The binder, a 77-residue helical miniprotein, covers a patch of strands and loops on a PilZ domain-containing protein from an unclassified Candidatus Kentron. The patch mixes hydrophobic and charged side chains.

Target: MTTENQNQNQTAPFGRIVHEINPVTFVVDAGADKGISIDQHLSVYTSGEVIMDPDTGSELARLKLTKGIIKVIDVQEDVCLAIFKTGSVGRCLCREFPTVGDKVRPVEDTGD

Starting binder: SLARREREKRARNYARYFLAYLQDGIEEGKLRSSRSAERKYQRLLRELKRELKRAARRGASPAEMESIVDRYMRKAQ

Predicted starting complex, target first:
């Protein structure tokens, strides 16, 4: 029996949006306890469609639906406050917007 | 219909992006933050919401809605 780790699809995210203060300002359940700093950027995403191999039933990929970037403006031990930042392009996005329940993770700076 | 509901959702998201544009502009010093400027931004936001809602009802394309938002971004400057 080669049962895969059942927790792969349920691994806890770095954090989630848990409250909306106003349409562009959010509370995240990660704070100084997870190394969050003022001015830090967090990527907002949700779990997308799982792509299955039709022949084996095995998971080929899990898409992530990125909704944008929020910037931390206040930090407490267990939570932070963050605001939505407009994207790097001058075009208005017509996709999904961040909402309560969405996942967040640090934006990595790949210094290679 | 489902298509109409999606257009209305898109219209609401465009209004949120405009609010974020205002906030970013104020923070970066590209837009004024005086009381009179804030009253202007609130008026523009109300007008934009109405215009986007009408556009969604008439079946406006994403490009049309983006053009509307672009016009309001210029008005805010």
């Amino acid at each position: 029996m080669t049962t895969e780790n059942q927790n792969q699809n349920q691994t806890a995210p770095f954090g989630r949006i848990v409250h909306e203060i106003n349409p562009v300002t959010f509370v995240v359940d990660a704070g100084a306890d997870k190394g969050i700093s003022i001015d830090q950027h967090l990527s907002v995403y949700t779990s997308g469609e799982v792509i299955m191999d039709p022949d084996t039933g095995s998971e080929l990929a899990r898409l992530k639906l990125t909704k944008g970037i929020i910037k931390v403006i206040d930090v407490q031990e267990d939570v932070c406050l963050a605001i939505f930042k407009t994207g790097s392009v001058g075009r208005c996005l017509c996709r999904e917007f961040p909402t309560v329940g969405d996942k967040v993770r640090p934006v990595e700076d790949t210094g290679d | 219909s489902l298509a109409r509901r999606e257009r209305e959702k898109r219209a609401r998201n465009y209004a949120r992006y405009f609010l974020a544009y205002l906030q970013d502009g104020i923070e970066e010093g590209k837009l004024r933050s005086s009381r009179s400027a804030e009253r202007k931004y609130q008026r523009l936001l109300r007008e934009l919401k109405r215009e986007l809602k009408r556009a969604a009802r008439r079946g406006a394309s994403p490009a049309e809605m983006e053009s509307i938002v672009d016009r309001y971004m210029r008005k805010a400057q």

All structures and effects on binding here are computed, not measured. Each variant is built on and compared with the template, the best design so far. Residues belong to the binder unless labelled as the target's.

## Variant 1

Q: In helix 1, Y14 rests on target C94 and E28 grazes target K85. Does Y14F+E28L outperform the template?

A: No, it is predicted to underperform. Neither new residue keeps a steady contact, and D24 loses its hydrogen bond to the backbone of target T86. Either lost polar group could matter.

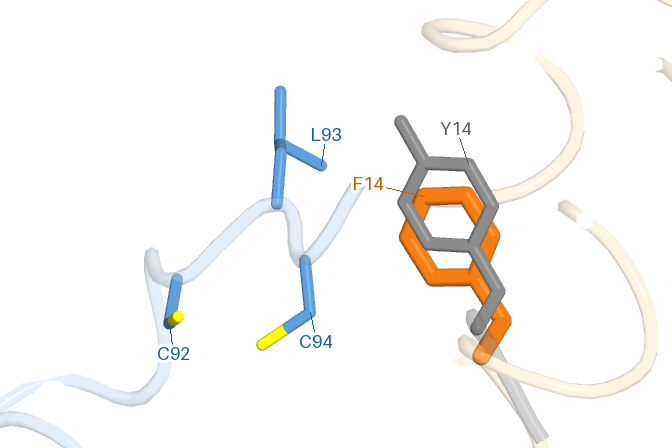
Y14F near target C94, with old side chains gray, new ones orange and target residues blue. Only one of the repeated predictions is pictured each time, with dashes for its possible hydrogen bonds; the discussion ignores those that don't recur across predictions.

## Variant 2

Q: N13 hydrogen-bonds to the backbone of target R95, while D24 bonds with target K85 and T86. Is N13F+D24A better, worse or the same?

A: Far worse in the prediction, with no reliable pose. Neither replacement side chain can hydrogen-bond, a likely cause.

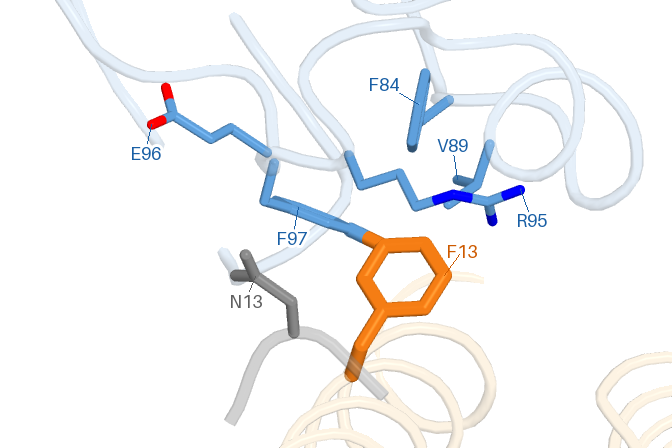
N13F near target R95 and F97.

## Variant 3

Q: Would Y14L+E28D, again beside target C94 and K85, hurt the binder's grip?

A: No, predicted binding holds steady, and the template stays. L14 still meets C94 and D28 brushes K85, suggesting that position 14 need not be aromatic here.

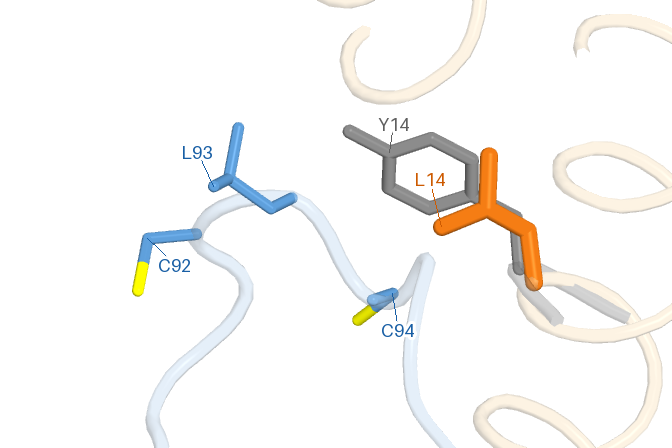
Y14L near target L93 and C94.

## Variant 4

Q: R10, in helix 1, only skims target C94, as E28 does target K85. Would R10H+E28I bind less well?

A: Yes, far less well by prediction, with no dependable placement. Such faint contacts do not explain the drop.

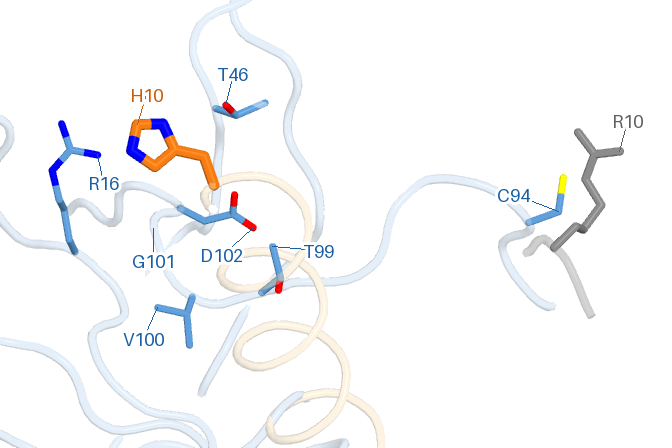
R10H near target C94, overlaid on the template's pose.

## Variant 5

Q: Y14 lies against target C94, and R16 against target P23 and F97. Does Y14P+R16M beat the template?

A: No, it is predicted to fall far short, and its pose is uncertain. Proline may disrupt helix 1, while methionine removes R16's charge.

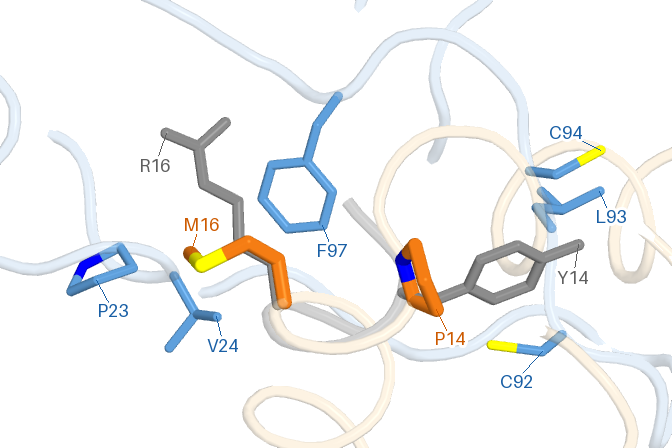
Y14P+R16M near target P23, C94 and F97, overlaid on the template's pose.

## Variant 6

Q: R10 grazes target C94, and P62 in helix 3 has no steady contact. How does R10F+P62D compare?

A: Predicted binding is better, and this becomes the template. F10 lies against target R95, while D62 packs and forms a salt bridge with it. A ring and an acid plausibly complement arginine's flat, positive tip.

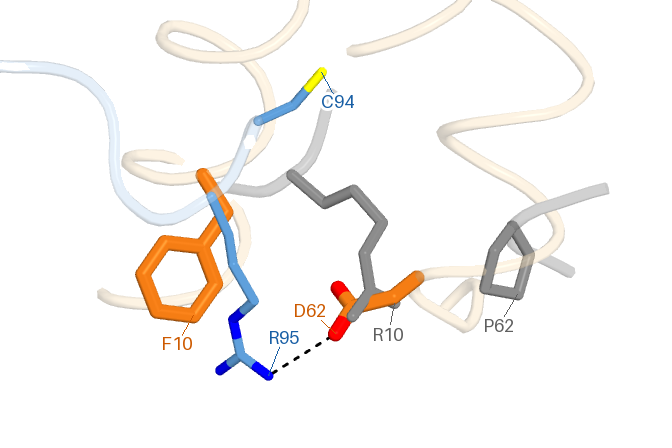
R10F+P62D near target C94 and R95.

## Variant 7

Q: E6 in helix 1 has no stable partner, while E28 now forms a salt bridge with target K85. Would E6R+E28L weaken binding?

A: Yes, severely in the model, leaving no reliable pose. Losing that bridge may contribute, as may adding positive charge.

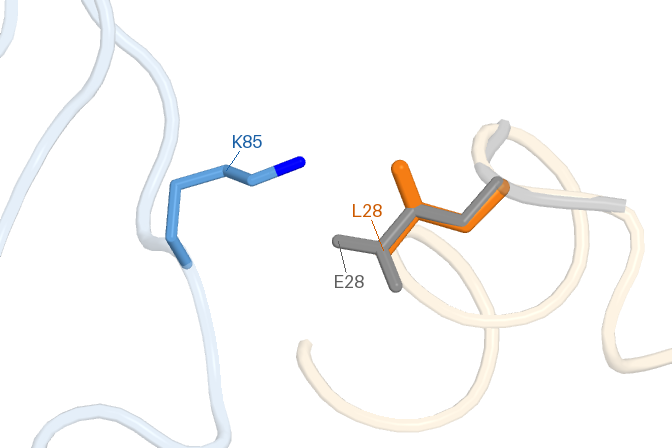
E28L near target K85, overlaid on the template's pose.

## Variant 8

Q: F10 rests on target R95, and loop residue L31 makes no lasting contact. Would F10M+L31N bind less well?

A: Yes, it is expected to. M10 meets target C94 instead, N31 finds no partner, and D62 stops packing against R95. A salt bridge gained between K9 and target E96 apparently cannot compensate.

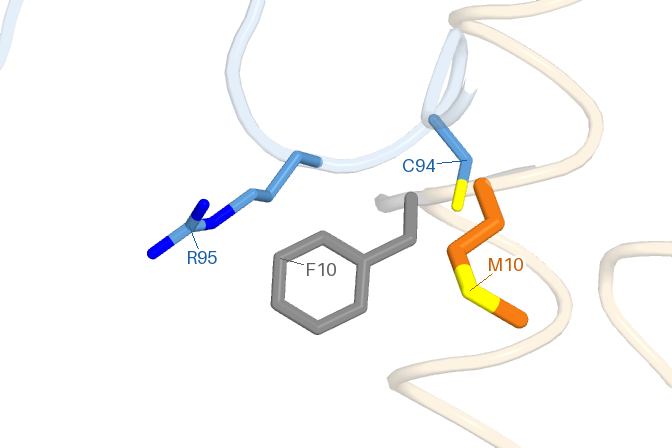
F10M near target C94 and R95.

## Variant 9

Q: Does F10L alone, replacing the ring against target R95, outperform the template?

A: No, it is predicted to underperform. Like methionine, leucine shifts to target C94, and D62's packing is lost. This lone substitution suggests that R95 prefers a ring to a merely hydrophobic neighbor.

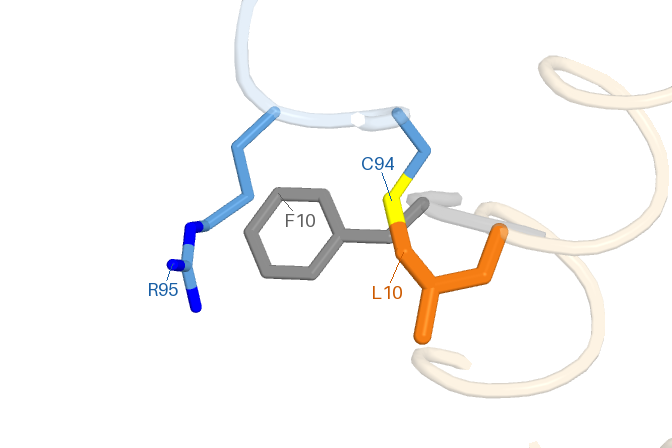
F10L near target C94 and R95.

## Variant 10

Q: A20 sits against target V24 and F84, and E66 in helix 3 against target R91. Is A20L+E66D better, worse or the same?

A: Far worse as modelled, with an unresolved pose. Leucine may overfill a tight space, though the shorter acid could also matter.

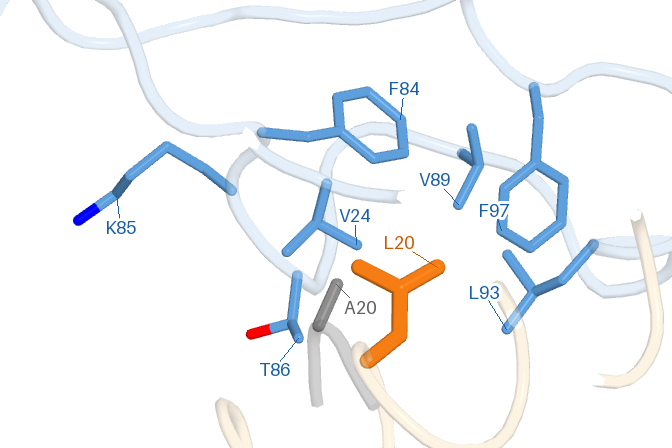
A20L near target V24 and F84.

## Variant 11

Q: D24 bonds with target K85 and T86, and E27 forms salt bridges with target K71 and K85. Would D24E+E27R hurt the grip?

A: No, predicted binding is about level, and the template stays. E24 keeps the K85 bridge and bonds to T86, though no longer to its backbone. R27 leans on target I73, perhaps offsetting its lost bridges.

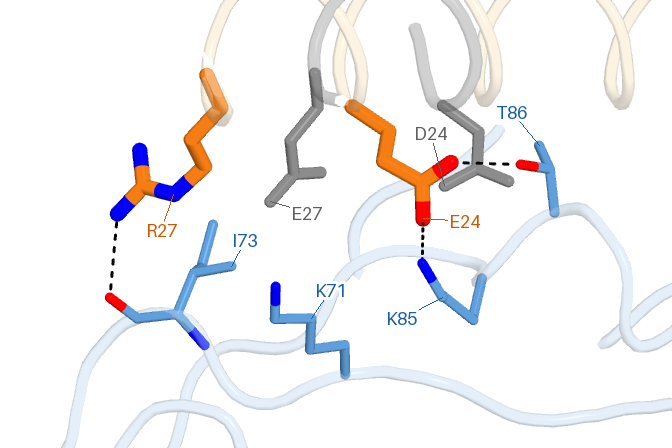
D24E+E27R near target K71, I73, K85 and T86.

## Variant 12

Q: N13 bonds to the backbone of target R95, and Y17 contacts target F84, T86 and C94. Would N13L+Y17F bind less well?

A: Yes, much less well in the prediction, with no trustworthy pose. Both substitutions strip polar groups from the interface, so either could be responsible.

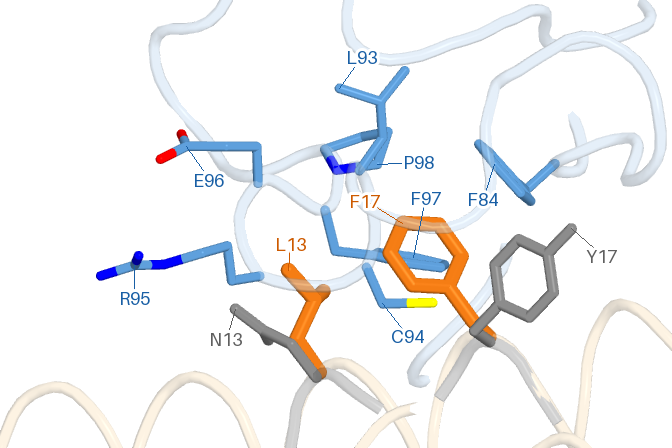
N13L+Y17F near target F84, C94 and R95, overlaid on the template's pose.

## Variant 13

Q: N13 also touches target F97, and E27 pairs with target K71 and K85. Does N13D+E27Q improve on the template?

A: No, predicted binding is far poorer and the pose uncertain. Aspartate keeps asparagine's shape but cannot donate a hydrogen bond. Since E27 was replaceable in variant 11, suspicion leans toward N13D.

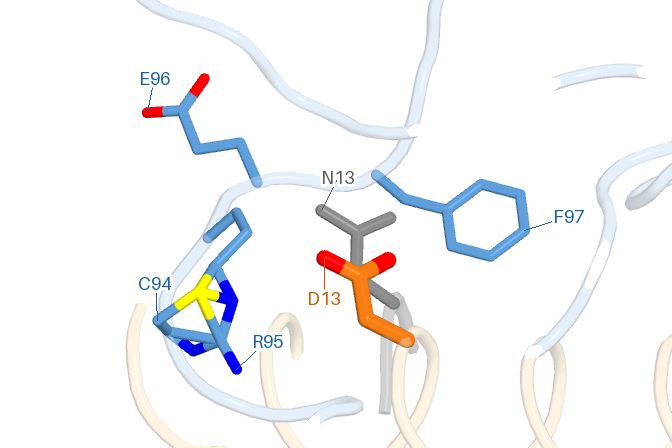
N13D near target R95 and F97.

## Variant 14

Q: R16 now bridges to target E20 and bonds to the backbone of target P23 and P98; E28 pairs with target K85. How does R16E+E28W compare?

A: It is predicted to be far worse, without a settled pose. Glutamate would likely repel E20, and tryptophan cannot keep the K85 bridge.

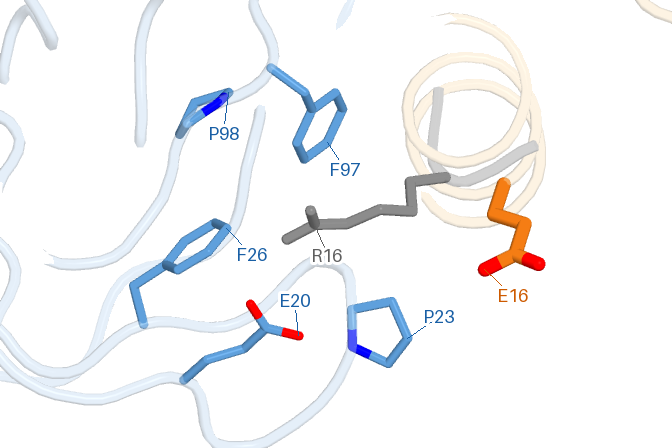
R16E near target E20, P23 and P98, overlaid on the template's pose.

## Variant 15

Q: F10 lies on target R95, and R16 reaches target E20, P23, F97 and P98. Would F10E+R16M loosen the grip?

A: Yes, greatly in the model, which cannot place the binder reliably. The ring is gone, and methionine probably cannot replace arginine's polar bonds.

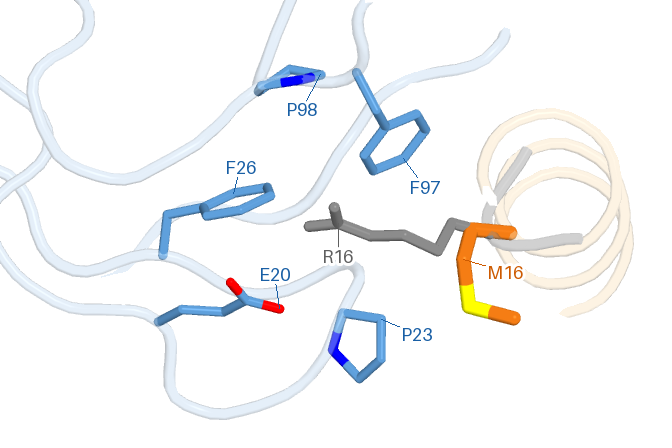
R16M near target E20, P23 and F97.

## Variant 16

Q: In helix 1, A15 has no steady contact and L19 covers target P23 and V24. Would A15W+L19I bind less well?

A: No, it is predicted to bind better and becomes the template. I19 keeps both contacts and W15 settles on P23, although A20 leaves V24 and E28 loses its salt bridge. Tryptophan against proline is a plausible gain, but neither substitution is tested alone.

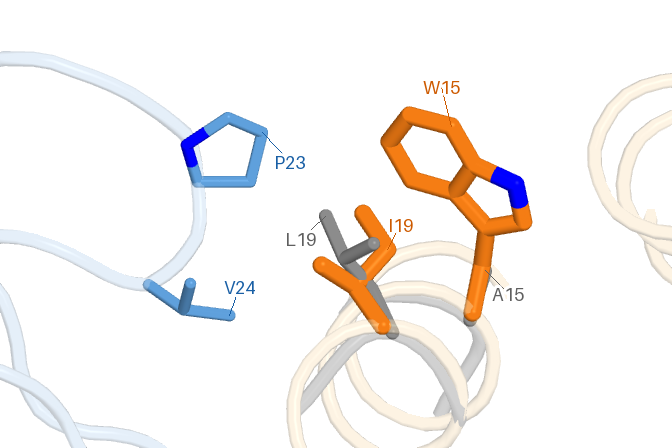
A15W+L19I near target P23 and V24.

## Variant 17

Q: A20 touches target F84, and D70 in helix 3 forms a salt bridge with target R91. Does A20I+D70E outperform the template?

A: No, it is predicted to do far worse, with no dependable pose. As in variant 10, bulk at position 20 may crowd the interface, though D70E cannot be cleared.

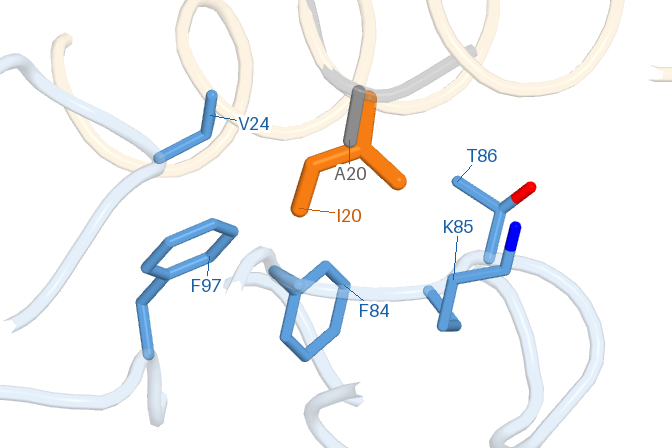
A20I near target V24 and F84, overlaid on the template's pose.

## Variant 18

Q: D70 pairs with target R91. Is D70Y alone better, worse or the same?

A: Better by prediction, making it the template. Y70 only brushes target L93, but Y17 and V69 now pack against L93, and Y14 against target R95. N13 and Y17 lose contacts with target C94. The benefit may come from this repacking.

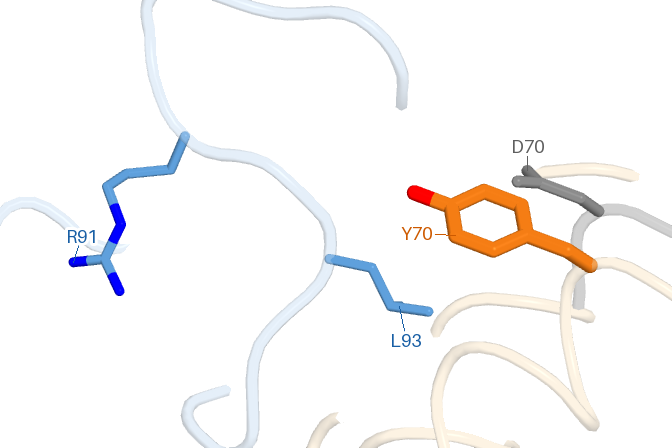
D70Y near target R91 and L93.

## Variant 19

Q: Y14 spans target L93, C94 and R95, and A20 meets target F84. Would Y14A+A20G hurt the grip?

A: Yes, predicted binding is far weaker. A14 keeps only C94, and G20 merely skims target V24, F84 and T86. Both probably leave gaps, and glycine may also loosen the helix.

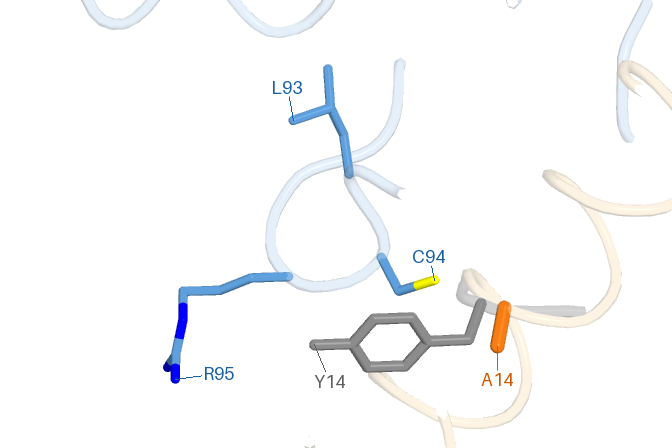
Y14A near target L93, C94 and R95.

## What the predictions favor

The best design is variant 18, carrying R10F+A15W+L19I+P62D+D70Y. It has a confidently modelled interface and is predicted to bind far better than the start.

Final binder: SLARREREKFARNYWRYFIAYLQDGIEEGKLRSSRSAERKYQRLLRELKRELKRAARRGASDAEMESIVYRYMRKAQ

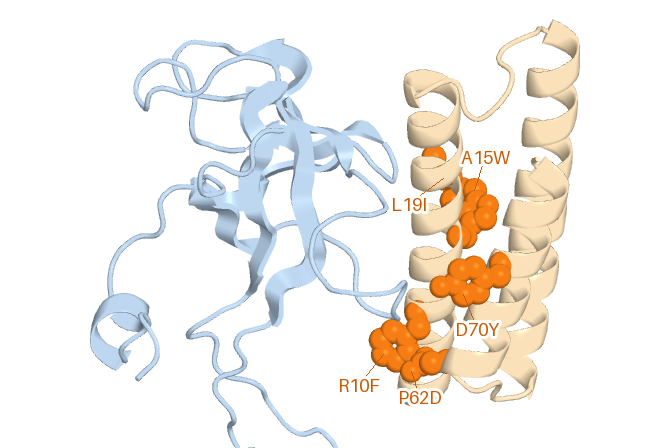
The final complex, target pale blue and binder pale orange, with changed side chains as orange spheres.

Helix 1 carries most of the interface. The predictions favor an aromatic ring at 10 against target R95, with an acid at 62 alongside. They favor asparagine at 13 for that residue's backbone, arginine at 16 for target E20 and the nearby backbone, and an acid at 24 for target K85 and T86. Position 27 appears more adaptable.

Hydrophobic cover completes the fit: W15 and I19 over target P23 and V24, a small alanine at 20 against target F84, and Y14, Y17 and V69 around target L93. At 70, tyrosine is preferred to aspartate despite the lost salt bridge.

The predictions discourage leucine or methionine at 10, replacing N13 or R16, bulk or glycine at 20, proline or alanine at 14, and hydrophobic residues at 28. Apart from F10L, these warnings come from paired substitutions, so each position's share remains an inference.